Engineer: The target is a ParE-like toxin domain protein from Nitrososphaerota: MWDADFDNLFRRQYKRLDSQLQKRVDDAVAEIVGSEDPTKLGEQKRGHLKHFYAYDLGRQYRIIYNISYNTKTIIFSNVGSHKQVYGKD

The starting nanobody is: QVQLQESGGGLVQAGGSLRLSCAASGTILRLPVTGWYRQAPGKEREFVATIGPLGATDYADSVKGRFTISRDNAKNTVYLQMNSLKPEDTAVYYCAVIKAVSKGGSVREYYWGQGTQVTVSS

The two are predicted to dock like this:
Amino acid sequence: MWDADFDNLFRRQYKRLDSQLQKRVDDAVAEIVGSEDPTKLGEQKRGHLKHFYAYDLGRQYRIIYNISYNTKTIIFSNVGSHKQVYGKD
Amino acid sequence: QVQLQESGGGLVQAGGSLRLSCAASGTILRLPVTGWYRQAPGKEREFVATIGPLGATDYADSVKGRFTISRDNAKNTVYLQMNSLKPEDTAVYYCAVIKAVSKGGSVREYYWGQGTQVTVSS
């Protein structure tokens, strides 16, 4: 069982999602924090994002998270469409 | 590991209201998906409502607009406000906390409470 930390950006993005996607996010968060190995639930990113994983929510939306093994914590950084997650600063 | 205690059930006339509570104790899950299910005599247990770790709610069509699920994290308690009750709502109401979620939410394992009887008379 992992602890969870939600970045302020993640919280703002979550609030903008429709109710169907919010339910998918809530289920995904529960699945990730309850897993033995959360790296198996997402696709590892490349380049400067190589420490991050993307959980596929369908409809081209994803959750971006990384793992702090030191604190046994999942850090939820972003949720949104491909453009909202990758096309920003 | 988690222990669930329901309360707030009882007998009420049609059109009335009840508020069910589900208090969790023991090994408290950090980010629970918590729900209410109900079972009428001779019927299968059916979904009523859920609330997820970030506050997303879902309702069975038969209760939308009449029932509201909410959570008080400070008290580790989930509530089901039931308004405009009908005789068809008569059932044992069970609190459930999801023990495990897999396959993107399609597989869920639960801890269950003992149930609380709700009886709606005409």

Where do they meet?

Analyst: Mostly on the target's helices. The binder's CDR2 loop sits around target Asp26 and Tyr14, CDR1 reaches the N-terminal strand, and CDR3 lies by target Asp27 and Glu31. Numbering is sequential along each chain. All structures and outcomes here are computed, with no experimental check.

Engineer: What about Leu54→Trp + Gly55→Ser + Ala56→Gly in CDR2?

Analyst: The original residues make backbone hydrogen bonds to target Asp26. Leu54 also nestles against target Phe6, Phe10 and Tyr14, and Ala56 against Gln22 and Lys23. The model finds this candidate far less likely to bind and cannot place it reliably. Tryptophan may be too bulky, but the changes cannot be separated.

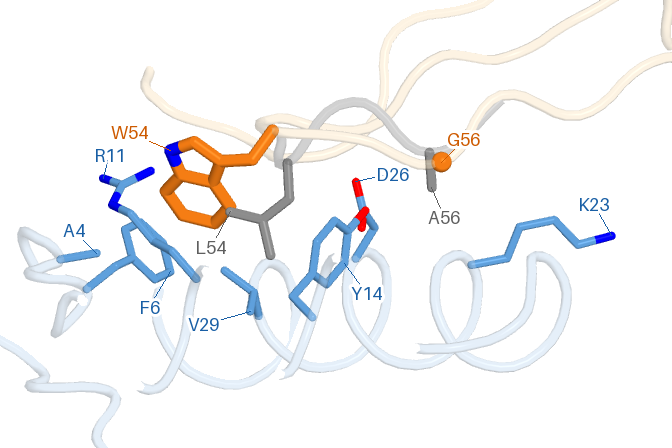
Leu54→Trp and Ala56→Gly overlaid on the earlier pose near target Phe6, Tyr14 and Asp26, with old side chains gray, new ones orange and target residues blue. These views use one predicted model apiece and draw its polar contacts as dashes; the discussion ignores those that don't recur across predictions.

Engineer: And Leu54→Asn + Thr57→Ser + Asp58→Glu?

Analyst: Along the loop from Leu54's aromatic contacts, Thr57 grazes target Lys23 and Asp58 forms a salt bridge with it. Binding is far less likely, by the model. No dependable pose emerges. Polar asparagine may suit the aromatic patch poorly, though it is not tested alone.

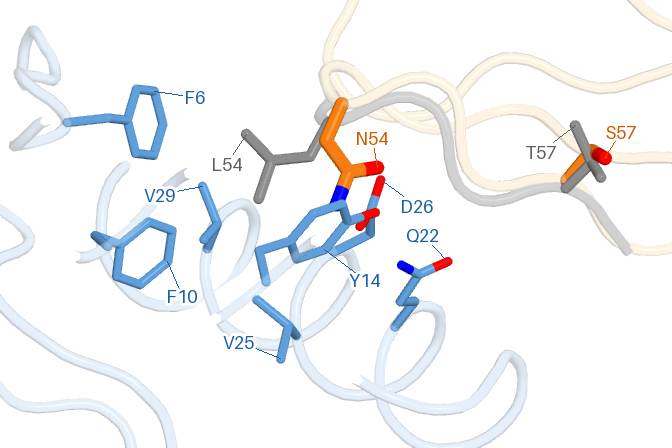
Leu54→Asn and Thr57→Ser overlaid on the earlier pose near target Phe10, Tyr14 and Gln22.

Engineer: What does Pro53→Met do?

Analyst: This CDR2 proline rests on target Asp26 and Val29. Replacing it makes predicted binding much less likely. Methionine reaches target Phe6 and the binder shifts, with its Leu31 leaving Phe6 and its Leu54 losing the Asp26 bond. Proline's rigid ring probably shapes the loop.

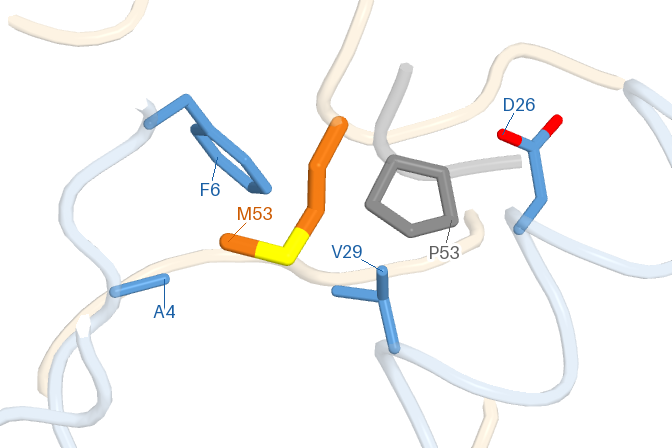
Pro53→Met beside target Phe6, Asp26 and Val29.

Engineer: How about Gly52→Lys + Gly55→Asn + Ser102→His?

Analyst: Gly52 brushes target Asp26, Gly55 bonds to it, and Ser102 in CDR3 skims target Glu31. This candidate is far less likely to bind, by the model. Its placement is uncertain, so contacts offer no explanation, though larger residues might crowd CDR2.

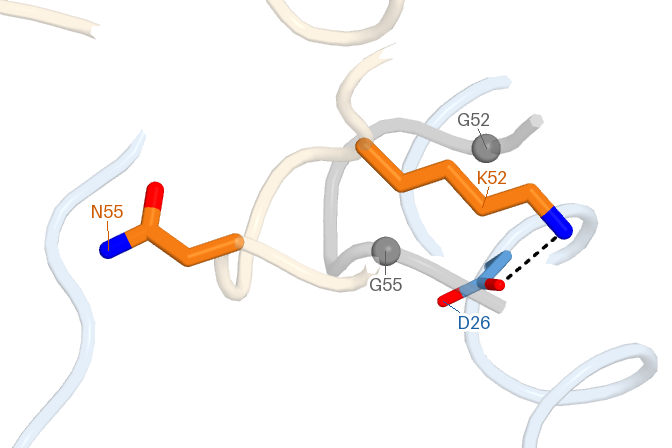
Gly52→Lys and Gly55→Asn with target Asp26.

Engineer: What happens with Leu54→Ile?

Analyst: Leucine contacts the target's aromatic patch and Asp26. With its isomer, the modelled chance of binding drops sharply. Isoleucine still meets the aromatics, but its Asp26 bond is gone, as is binder Gly104's bond to target Glu31. Branching next to the backbone may disturb the loop's seating.

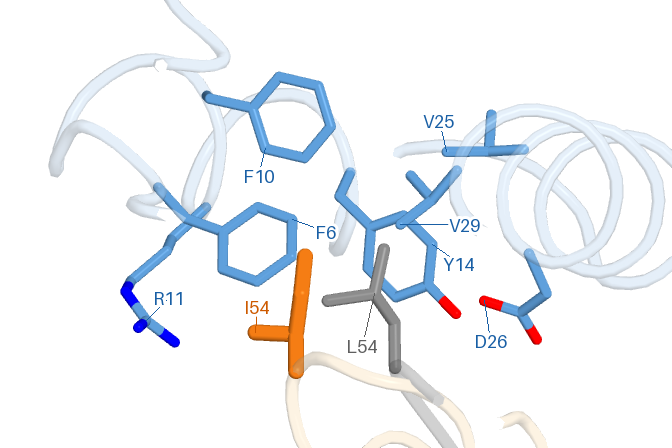
Leu54→Ile among target Phe6, Phe10, Tyr14 and Asp26.

Engineer: And Val101→Tyr in CDR3?

Analyst: Valine leans on target Glu31. The model rates the candidate about as likely to bind as the working design, which stays. Tyrosine adds target Ala30, but binder Gly104 loses its Glu31 bond and binder Arg108 its salt bridge to target Asp27. Gains and losses may cancel.

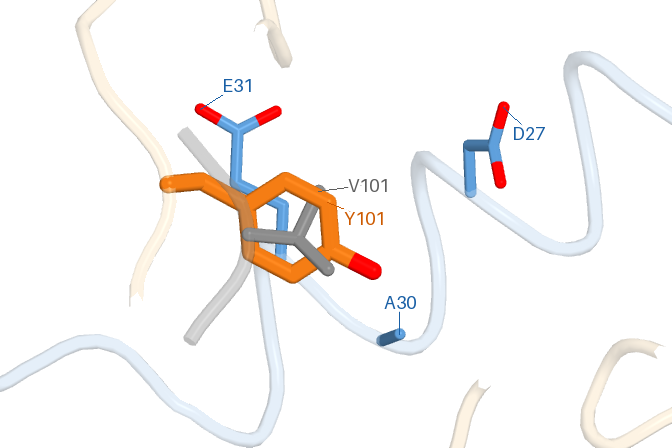
Val101→Tyr beside target Asp27, Ala30 and Glu31.

Engineer: What about Gly55→Leu?

Analyst: Gly55's backbone bonds to target Asp26. Leucine leaves the nanobody less likely to bind, by the model. It finds no lasting contact, and the pose moves, taking binder Leu31 off target Phe6 and Val33. The turn probably depends on glycine's small size or backbone freedom.

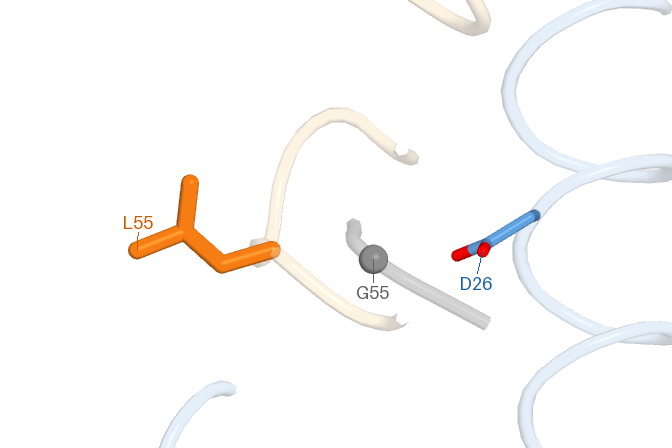
Gly55→Leu with target Asp26.

Engineer: How does Lys103→Arg fare?

Analyst: This CDR3 lysine makes a backbone hydrogen bond to target Glu31. The predicted likelihood of binding is essentially unchanged, so lysine stays. Arginine only grazes target Glu31 and Tyr55, and binder Gly104's bond disappears, suggesting these CDR3 bonds are not decisive.

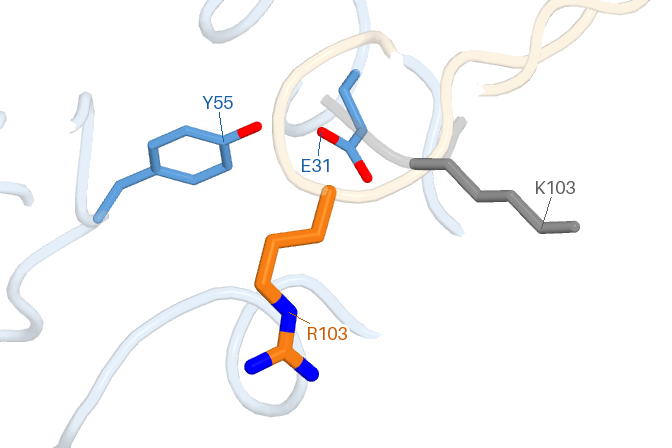
Lys103→Arg near target Glu31 and Tyr55.

Engineer: And Lys103→Pro?

Analyst: It replaces the same lysine bonded to target Glu31. Here the model makes binding far less likely and settles on no trustworthy pose. Unlike lysine or arginine, proline restricts the backbone and lacks an amide hydrogen, so it may distort CDR3.

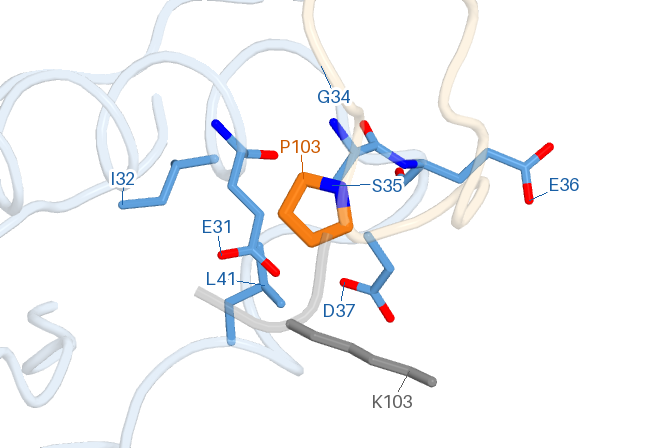
Lys103→Pro overlaid on the earlier pose near target Glu31, Gly34 and Leu41.

Engineer: What does Leu54→Phe give?

Analyst: Leucine fits against target Phe6, Phe10 and Tyr14. The phenylalanine candidate is much less likely to bind, by the model, and has no reliable pose. Since isoleucine also fares badly, this patch seems to select for shape as well as hydrophobicity.

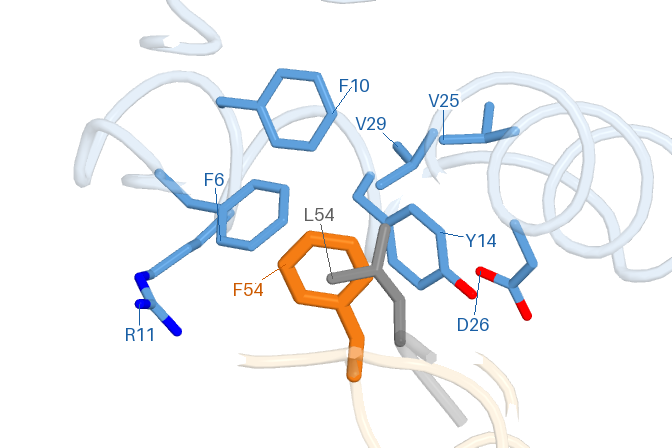
Leu54→Phe with target Phe6, Phe10 and Tyr14.

Engineer: How about Val101→Ile?

Analyst: Valine touches target Glu31. With isoleucine, the nanobody is more likely to bind, by the model, and becomes the working design. Ile101 spans target Asp27, Ala30 and Glu31. Its extra carbon plausibly improves packing on the helix without displacing neighbours as tyrosine does.

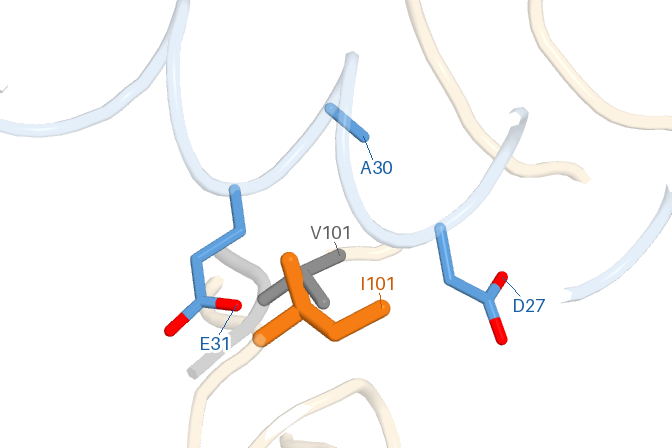
Val101→Ile beside target Asp27, Ala30 and Glu31.

Engineer: What about Ile28→Pro + Arg30→Lys + Asp58→Ser?

Analyst: In CDR1, Ile28 has no stable contact and Arg30 forms a salt bridge with target Asp3. Asp58 lies against target Lys23. Predicted binding becomes more likely, and all three changes carry forward. Pro28 brushes target Met1, Lys30 lets go of Asp3, and Ser58 still meets Lys23. Binder Leu31 trades target Val33 for Met1, and Ile101 leaves target Ala30. These contacts do not explain the gain.

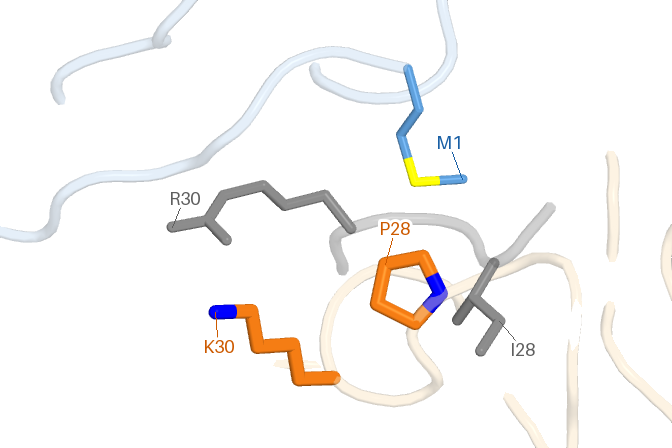
Arg30→Lys and Ile28→Pro near target Met1, with the old binder overlaid on the new pose.

Engineer: And Ser58→Trp?

Analyst: Serine sits against target Lys23. The model judges this candidate less likely to bind than the working design. Tryptophan keeps Lys23 and adds target Gln20, while binder Leu31 loses target Met1. Bulk at this edge may unsettle packing elsewhere.

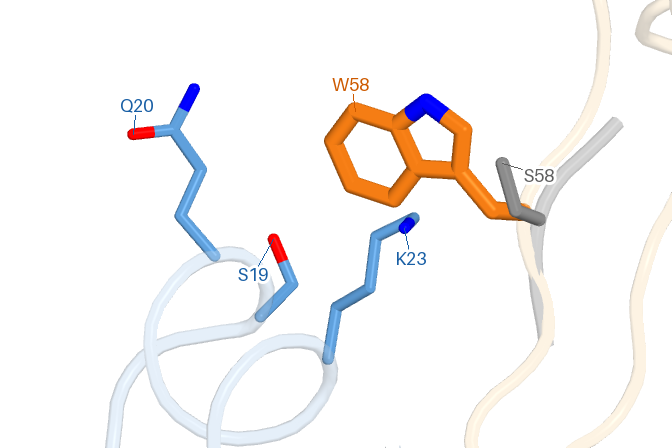
Ser58→Trp near target Ser19, Gln20 and Lys23.

Engineer: What comes of Gly52→Gln + Pro53→Asn + Ser58→Arg?

Analyst: Gly52 skims target Asp26, Pro53 rests on Asp26 and Val29, and Ser58 on Lys23. Binding becomes far less likely, by the model, with no convincing pose. Losing proline's rigidity or placing a positive charge near Lys23 could contribute, but neither is isolated here.

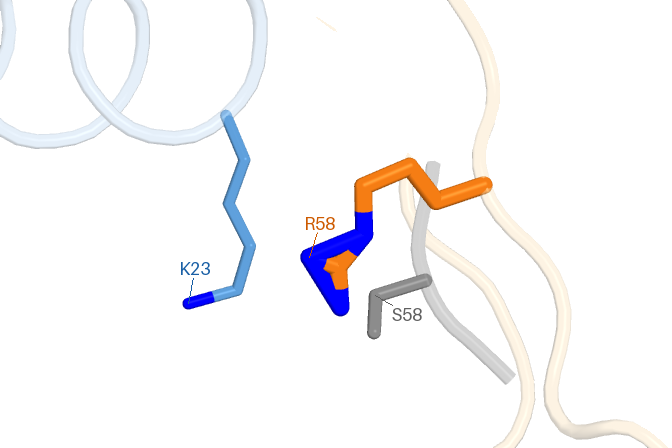
Ser58→Arg with target Lys23.

Engineer: How does Lys30→Arg fare?

Analyst: Lys30 has no consistent partner on the target. Restoring arginine makes binding more likely, by the model, and gives a new working design. The salt bridge to target Asp3 returns, probably helped by arginine's longer reach and broad charged group. The earlier gain therefore seems to come from Pro28, Ser58 or both.

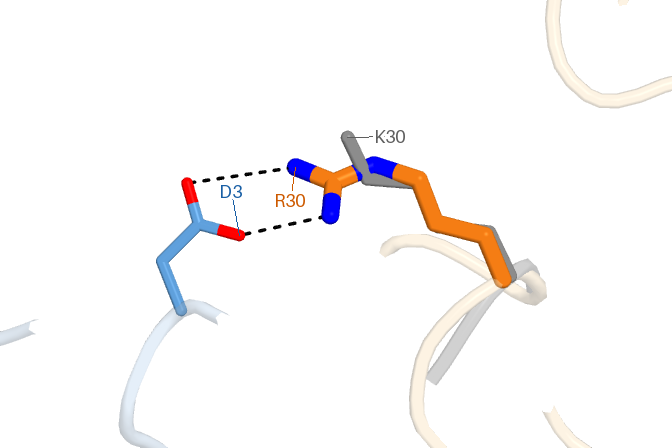
Lys30→Arg with target Asp3.

Engineer: What about Ala56→Met?

Analyst: Alanine tucks against target Gln22 and Asp26, with a backbone bond to the latter. The computed chance of binding falls steeply. Methionine reaches target Tyr14, Ser19 and Gln22, but binder positions 54 to 56 all lose their Asp26 bonds. The longer side chain probably pries the loop away.

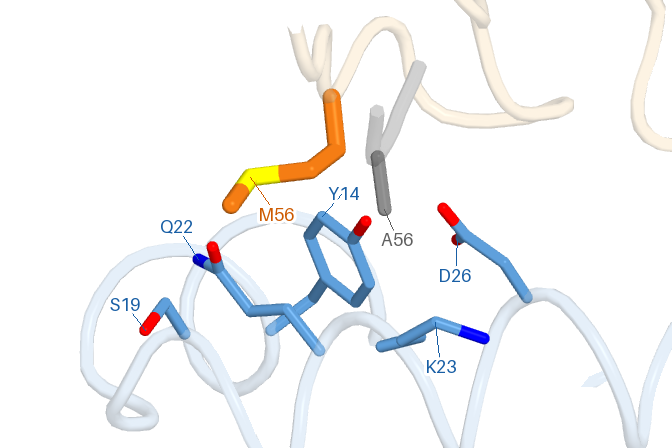
Ala56→Met among target Tyr14, Ser19, Gln22 and Asp26.

Engineer: And Pro32→Phe?

Analyst: This CDR1 proline lightly touches target Ala30. The candidate is less likely to bind, by the model. Phenylalanine meets target Met1, and binder Arg108 gains a salt bridge to target Asp27. Those additions do not explain the decline; proline may support the loop's shape.

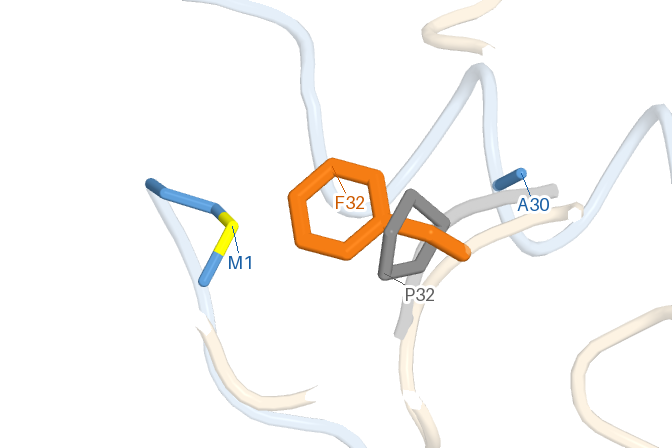
Pro32→Phe near target Met1 and Ala30.

Engineer: Which design comes out best?

Analyst: The one carrying Ile28→Pro + Asp58→Ser + Val101→Ile, which the model finds far more likely to bind than the start and places with confidence. Its sequence is: QVQLQESGGGLVQAGGSLRLSCAASGTPLRLPVTGWYRQAPGKEREFVATIGPLGATSYADSVKGRFTISRDNAKNTVYLQMNSLKPEDTAVYYCAVIKAISKGGSVREYYWGQGTQVTVSS

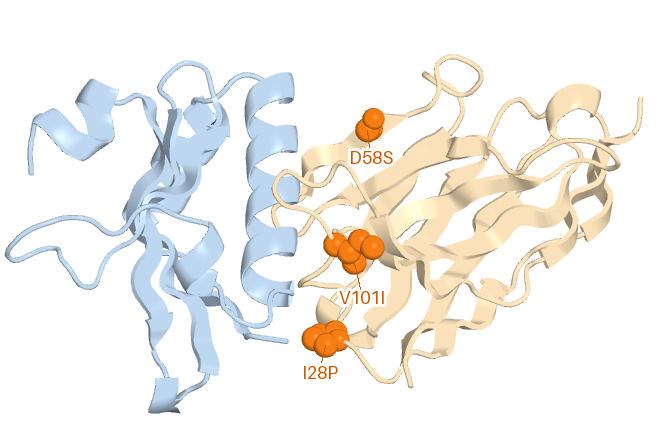
The final complex, with the target pale blue, the binder pale orange and side chains that differ from the start as orange spheres.

Engineer: What does this target want from a binder?

Analyst: The predictions favor a compact CDR2 whose backbone bonds to target Asp26: proline at 53, leucine at 54 against target Phe6, Phe10 and Tyr14, glycine at 55 and alanine at 56. Around that core, they favor Arg30 paired with target Asp3, with Leu31 packing nearby, and a medium-sized hydrophobic isoleucine at 101. Pro28 and Ser58 are supported only as a pair. They disfavor reshaping Leu54, adding bulk at 55, 56 or 58, exchanging Pro32 or Pro53 for larger residues, and putting proline at 103. Extra contacts are not expected to help if they cost the backbone bonds to target Asp26.